Scientist: A tyrosine on one strand of this site meets a leucine, a phenylalanine and a glutamate from the starting nanobody's CDR2. It belongs to our target, an ACT domain-containing protein from Rubricoccaceae.

The target sequence is MRSVAASFDDGPAPDVTRFVVTAYGRDTPGVLAAVSTELADMGVNILDVSQKVLQGYFTIVLFADLPAGTVEFGTVRQRLQARGEALGARVLAQHEELFQAMHRP

The starting nanobody is QVQLVESGGGVVQPGRSLRLSCAASGSGGFLNSVGWYRQAPGKQRELVASILVPFGETNYADSVKGRFTISRDNSKNTMYLQMNSLKPEDTAVYYCYAEYVTRGYGSGGGSYDYWGQGTQVTVSS

What surrounds that tyrosine?

Colleague: It is target Tyr24, on a sheet that also presents hydrophobic Val61 and Phe63 and charged Lys52 and Arg90. Numbering runs sequentially along each chain, without an antibody scheme. Every structure and binding change here is a computational prediction, not an experimental observation.

Scientist: What do G29P, F30I and R103K do in the first trial?

Colleague: Predicted binding is far weaker. Originally, binder Gly29 and Phe30 in CDR1 make backbone hydrogen bonds to target His103, while Arg103 in CDR3 forms salt bridges with target Asp65 and Glu96. The edited nanobody cannot be placed reliably, so contacts cannot explain the loss.

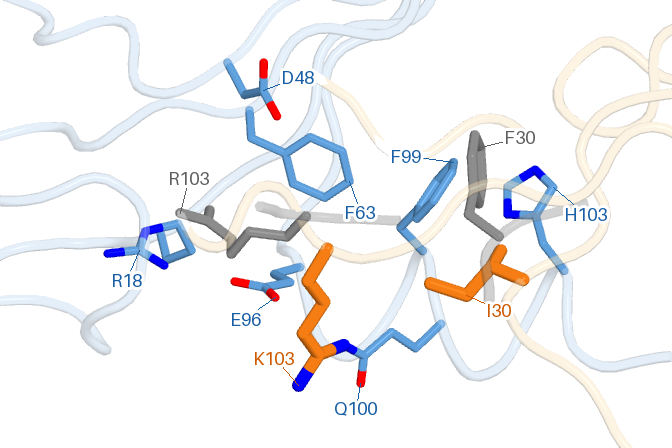
R103K and F30I are shown near target Phe63, Glu96 and Phe99, with old side chains gray, new ones orange and target residues blue. Only one of the repeated predictions is pictured each time, with dashes for its possible hydrogen bonds; the text counts only contacts that most of the models share.

Scientist: Back on the starting design, what about S50I, E57R and V101I?

Colleague: Predicted affinity decreases. Binder Ile50 reaches target Leu54, but the change at 101 loses target Val61. In CDR2, Arg57 replaces a salt bridge to target Arg90 with a nearby positive charge. Repulsion is a plausible cause, though no edit is isolated.

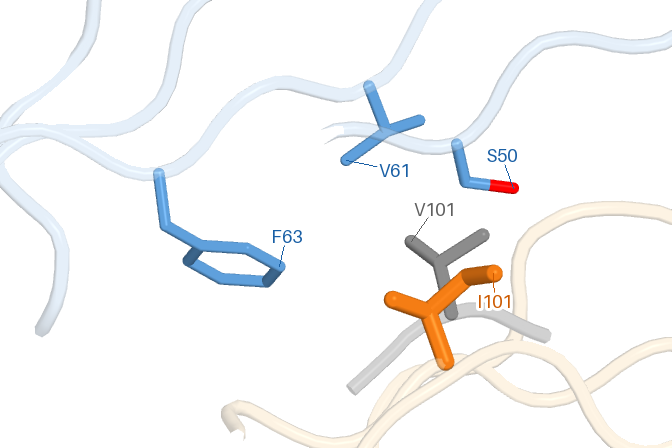
V101I is shown with target Ser50, Val61 and Phe63.

Scientist: How do F55Y, G104A and Y105R fare?

Colleague: This design is predicted to bind more weakly. In the start, binder Phe55 nestles among target Thr22, Ala23, Tyr24, Arg90 and Leu92, and binder Gly104 makes a backbone hydrogen bond to target Asp48. Binder Tyr105 only grazes the surface. With no dependable arrangement for the variant, the cause stays open.

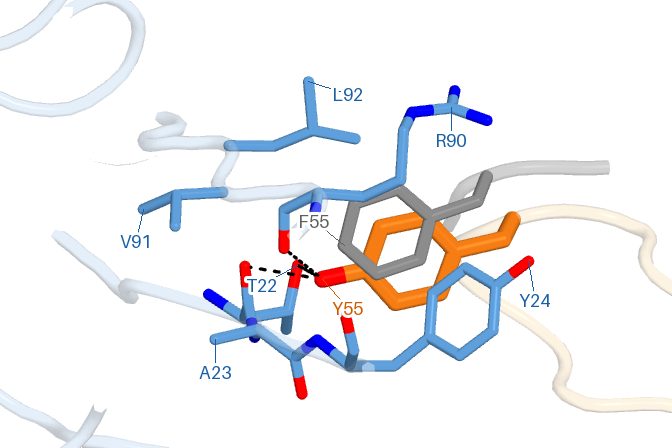
F55Y is shown among target Thr22, Tyr24, Arg90 and Leu92.

Scientist: And P54T alone, in CDR2?

Colleague: Predicted binding is about the same. Threonine keeps proline's contact with target Thr22 and adds a hydrogen bond to target His103. Meanwhile, binder Phe30 leaves target Val20, Thr22 and Val61 for Gln100, so gains and losses may cancel. The start remains the current lead.

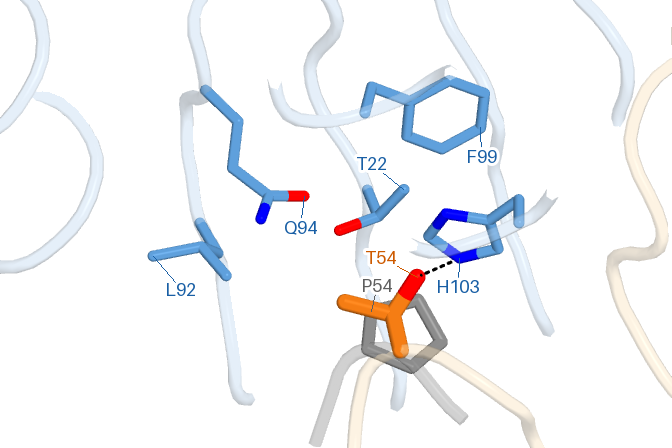
P54T is shown with target Thr22 and His103.

Scientist: What comes of G28A with L52F?

Colleague: Predicted affinity hardly changes. Binder position 28 has no lasting contact either way. The larger Phe52 in CDR2 keeps target Tyr24 and Thr59 and adds Ala23 and Val61, but binder Phe30 again leaves the sheet, perhaps offsetting that. Neither edit is kept.

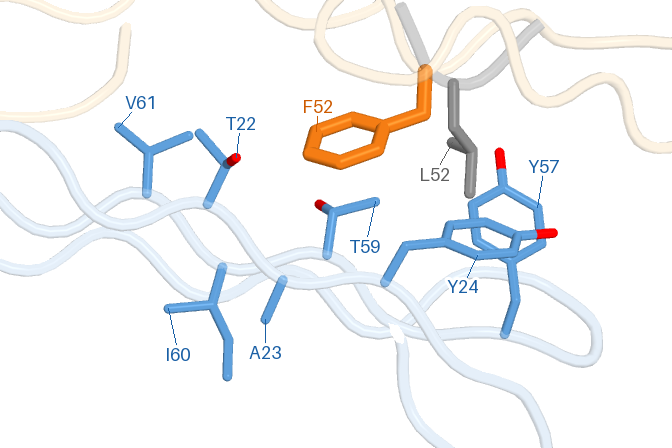
L52F is shown with target Ala23, Tyr24, Thr59 and Val61.

Scientist: What about S50I and N59I, both in CDR2?

Colleague: The design is predicted to bind more tightly and becomes the current lead. Binder Ser50 only brushes target Tyr57, whereas Ile50 rests against target Leu54. Binder position 59 trades a hydrogen bond to target Arg26 for contact with target Tyr57. Added hydrophobic contact may explain the gain, but the credit cannot be divided.

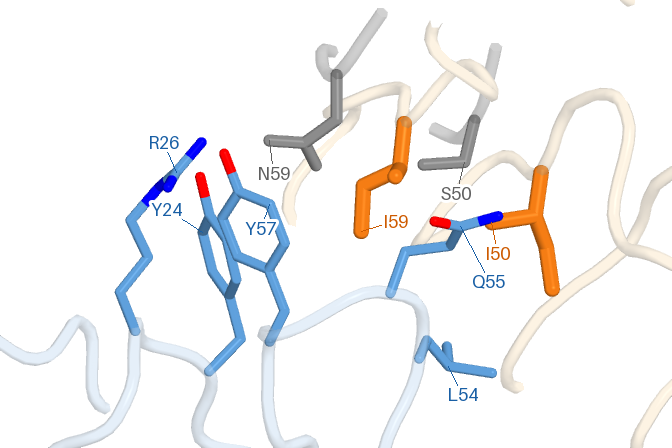
N59I and S50I are shown with target Arg26, Leu54 and Tyr57.

Scientist: On that background, what do S33T, L52F and V101A do?

Colleague: Predicted affinity increases, and all three carry forward. Binder Phe52 adds target Tyr57 to its contacts with Tyr24 and Thr59, a setting that plausibly suits an aromatic ring. The smaller Ala101 in CDR3 keeps target Val61 and Phe63 but loses Phe99. Binder Thr33 makes only glancing contact, and binder Ile50 loses target Leu54. The gain belongs to the combination.

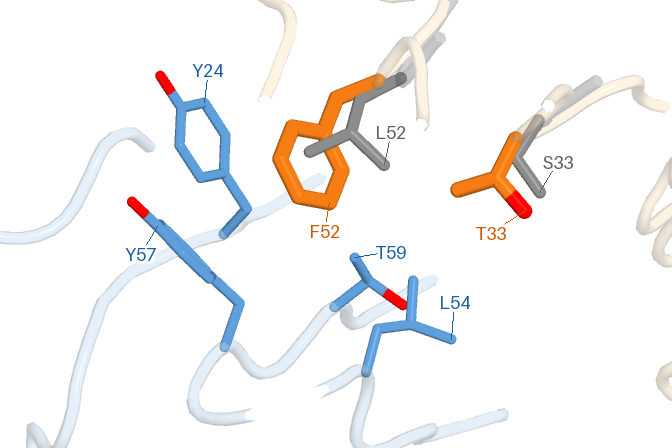
L52F and S33T are shown with target Tyr24, Leu54, Tyr57 and Thr59.

Scientist: How about G109D and D113N in CDR3?

Colleague: Predicted binding is weaker. Binder Asp109 loses glycine's backbone hydrogen bond to target Asp48, and neutral Asn113 gives up the salt bridge to target Lys52. Either loss could matter, and the current lead stands.

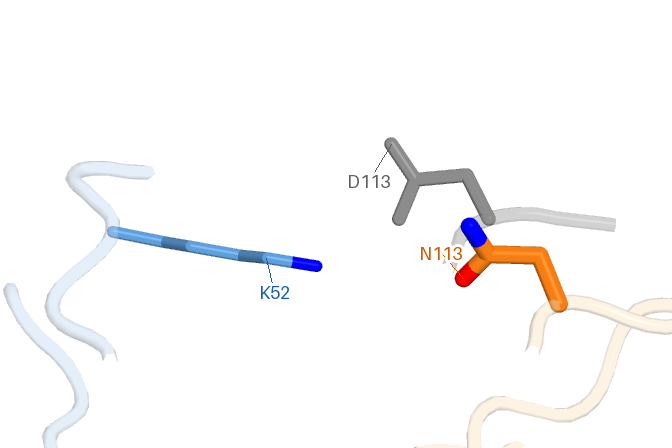
D113N is shown beside target Lys52.

Scientist: What happens with I59N, which restores the starting residue?

Colleague: It scores above the current lead in predicted binding and replaces it. Binder Asn59 lies against target Tyr57 as isoleucine does, but its amide also forms a hydrogen bond there. Binder Glu99 gains a hydrogen bond to target Thr59 too. These polar contacts probably help, which suggests the earlier paired gain need not come from Ile59.

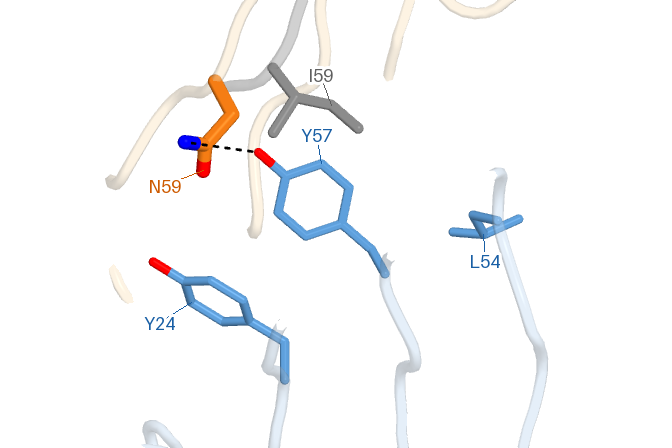
I59N is shown with target Tyr24, Leu54 and Tyr57.

Scientist: What do F30Y, E57W and R103F give?

Colleague: Predicted affinity decreases sharply, so they are dropped. Binder Tyr30 keeps target Phe99 but moves from Val20, Thr22 and Val61 toward Gln100 and His103. Binder Trp57 loses the salt bridge to target Arg90, and binder Phe103 loses those to target Asp65 and Glu96. The new rings all find contacts, apparently without making up for what is lost.

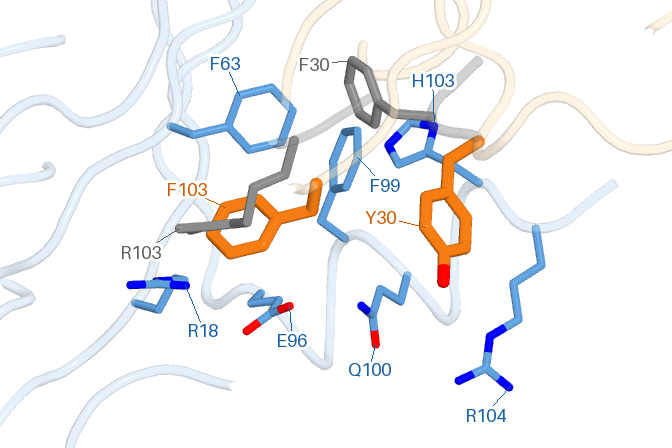
R103F and F30Y are shown with target Arg18, Phe63, Glu96, Phe99 and His103.

Scientist: And F52Y with G110R?

Colleague: The pair is predicted to bind more weakly than the current lead. Binder Tyr52 keeps target Tyr24 and Thr59 but loses Tyr57. Arg110 in CDR3 finds no steady partner, and its neighbor Ser111 loses a backbone hydrogen bond to target Ser50. The added hydroxyl or the altered loop could be responsible.

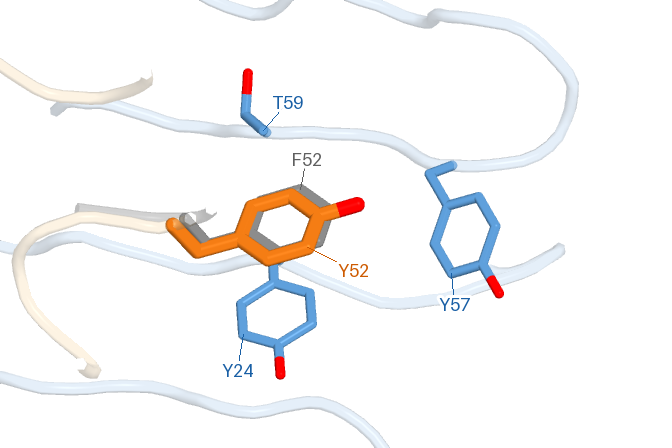
F52Y is shown with target Tyr24, Tyr57 and Thr59.

Scientist: What does F52R do by itself?

Colleague: Predicted binding is weaker. Binder Arg52 still touches target Tyr24 and Tyr57 but loses Thr59, and binder Asn59 loses its hydrogen bond to target Tyr57. This single edit suggests that the spot suits a nonpolar ring better than a flexible, charged chain.

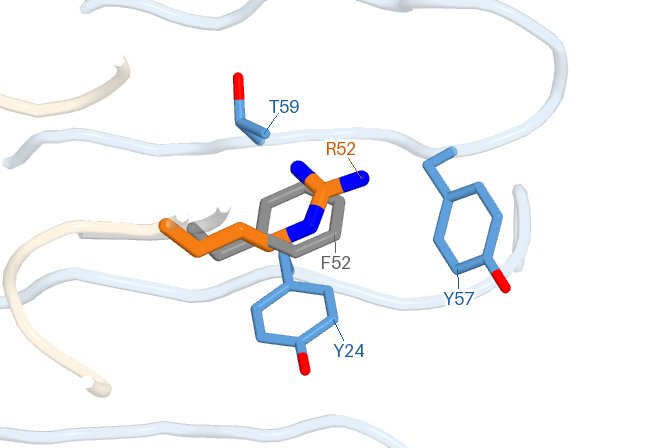
F52R is shown with target Tyr24, Tyr57 and Thr59.

Scientist: How does F52Q fare alongside G109N?

Colleague: It scores below the current lead in predicted binding. Binder Gln52 retains only Tyr24 among phenylalanine's target partners, while binder position 109 merely skims the target before and after. Reduced packing at 52 is the likelier explanation, though it is not isolated. Binder Phe52 stays.

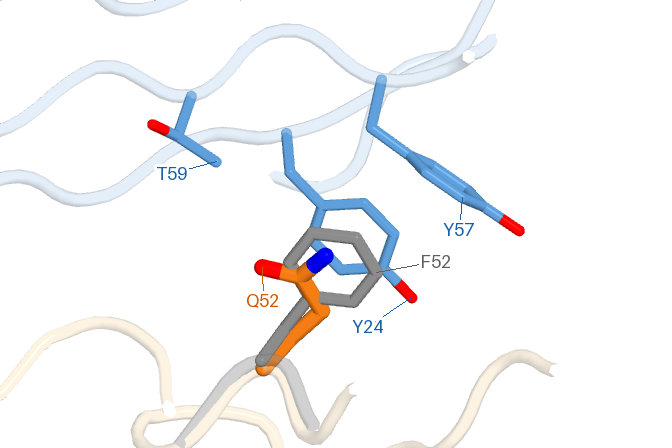
F52Q is shown with target Tyr24, Tyr57 and Thr59.

Scientist: What about G110M and D113P?

Colleague: Predicted affinity decreases. Binder Met110 only brushes target Asp48 and Val49, Pro113 in CDR3 loses the salt bridge to target Lys52, and binder Ser111 bonds to target Ser50 through its side chain instead of its backbone. Both trials removing binder Asp113 fare worse, hinting that its charge matters, but each also replaces a loop glycine.

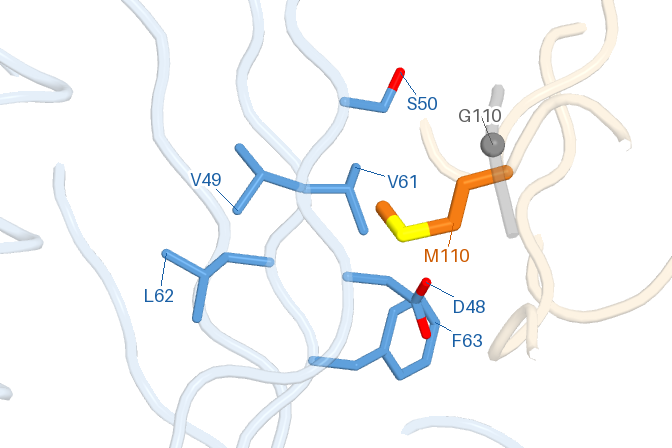
G110M is shown near target Asp48, Val49 and Ser50.

Scientist: What follows from N32S and S111N?

Colleague: The design is predicted to bind far more weakly. Asn32 in CDR1 sits against target Val61, which the shorter serine scarcely reaches. Binder Asn111 touches and hydrogen-bonds to target Ser50, replacing the backbone bond, and binder Glu99 loses its bond to target Thr59. These modest changes do not fully explain so large a drop.

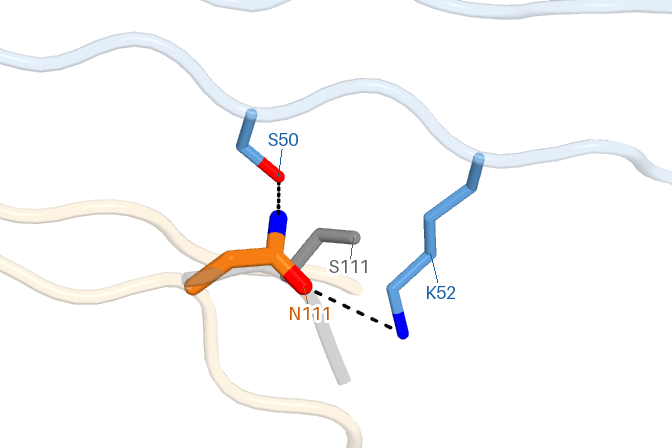
S111N is shown with target Ser50 and Lys52.

Scientist: And N59K with G104Y?

Colleague: Predicted binding is roughly unchanged, and neither is kept. Binder Lys59 loses the hydrogen bond to target Tyr57 but lies along both that ring and target Tyr24, which may compensate. Binder Tyr104 loses glycine's backbone bond to target Asp48 without finding another partner.

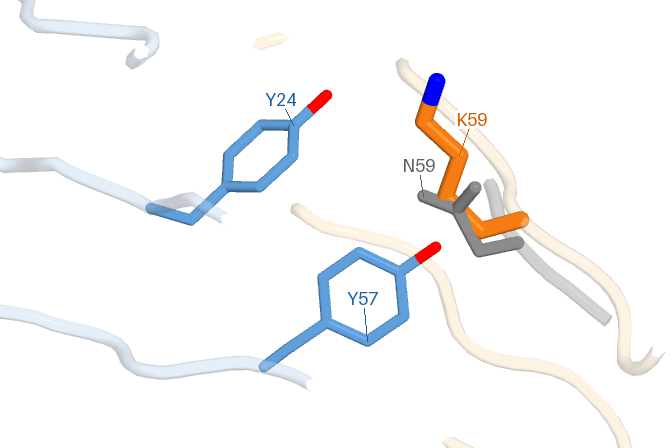
N59K is shown with target Tyr24 and Tyr57.

Scientist: What does L31I do in CDR1?

Colleague: Predicted affinity stays about level, so the current lead remains. Binder Leu31 only grazes target His103, and isoleucine makes no lasting contact. There is probably little to gain or lose in this swap.

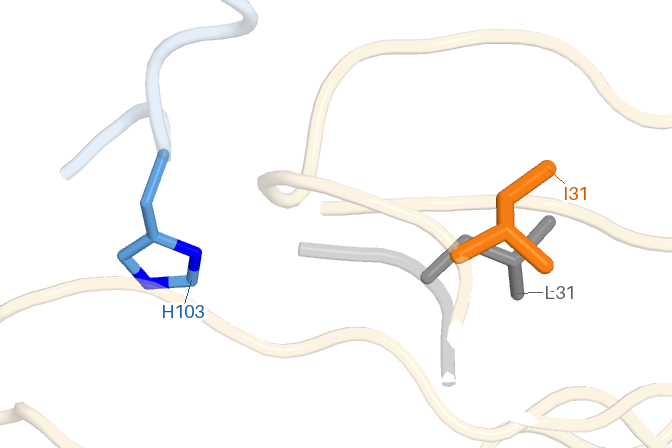
L31I is shown near target His103.

Scientist: How about R103S?

Colleague: It is predicted to bind about as tightly as the current lead and is not adopted. Binder Arg103 forms salt bridges with target Asp65 and Glu96 and bonds to the backbone of target Ala64, but it also sits near positive target Arg18. Serine keeps contact with target Phe63 and hydrogen-bonds to target Asp48. That bond and relief from repulsion may balance the losses.

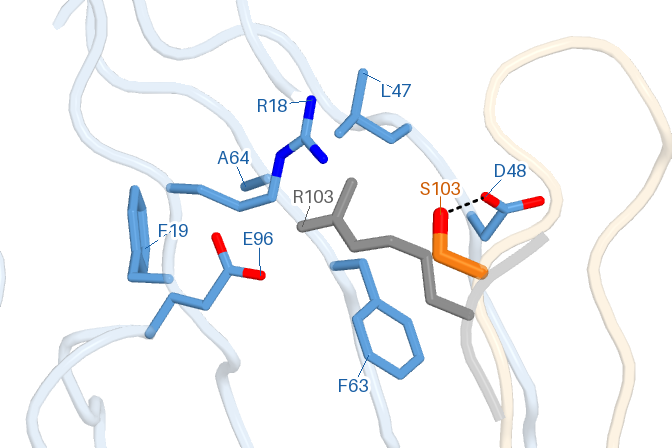
R103S is shown with target Arg18, Asp48, Phe63 and Glu96.

Scientist: Which design is best overall?

Colleague: The one carrying S33T, S50I, L52F and V101A. Its predicted binding is far stronger than the start's, and its interface is modelled with confidence.

Its sequence is QVQLVESGGGVVQPGRSLRLSCAASGSGGFLNTVGWYRQAPGKQRELVAIIFVPFGETNYADSVKGRFTISRDNSKNTMYLQMNSLKPEDTAVYYCYAEYATRGYGSGGGSYDYWGQGTQVTVSS

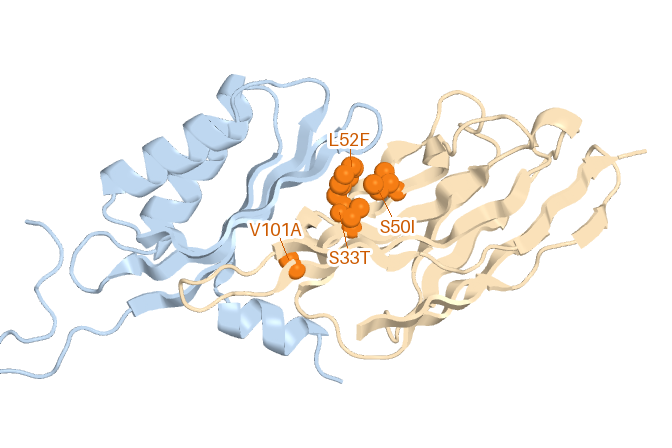
The whole final complex is shown with the target pale blue, the binder pale orange and side chains that differ from the start as orange spheres.

Scientist: So what does this target want from a binder?

Colleague: The predictions favor nonpolar rings against its sheet, supported by polar contacts. In CDR2, Phe52 meets target Tyr24, Tyr57 and Thr59, while binder Phe55 covers the patch around target Thr22 and Leu92. Phenylalanine at 52 beats arginine directly, although its advantage over leucine appears only in one combination. At binder position 59, asparagine's hydrogen-bonding amide is favored over isoleucine, and at 101, alanine is large enough to reach target Val61 and Phe63.

Grouped edits give more tentative support for keeping binder Glu57 and Asp113 acidic, opposite target Arg90 and Lys52, and for preserving binder Phe30, Asn32 and Ser111. Binder Arg103 is replaceable by serine despite its extensive contacts, which casts suspicion on position 30 in the large losses where both change. The predictions argue against polar or charged replacements for binder Phe52, positive charge facing target Arg90, and disturbing the CDR3 backbone beside target Ser50.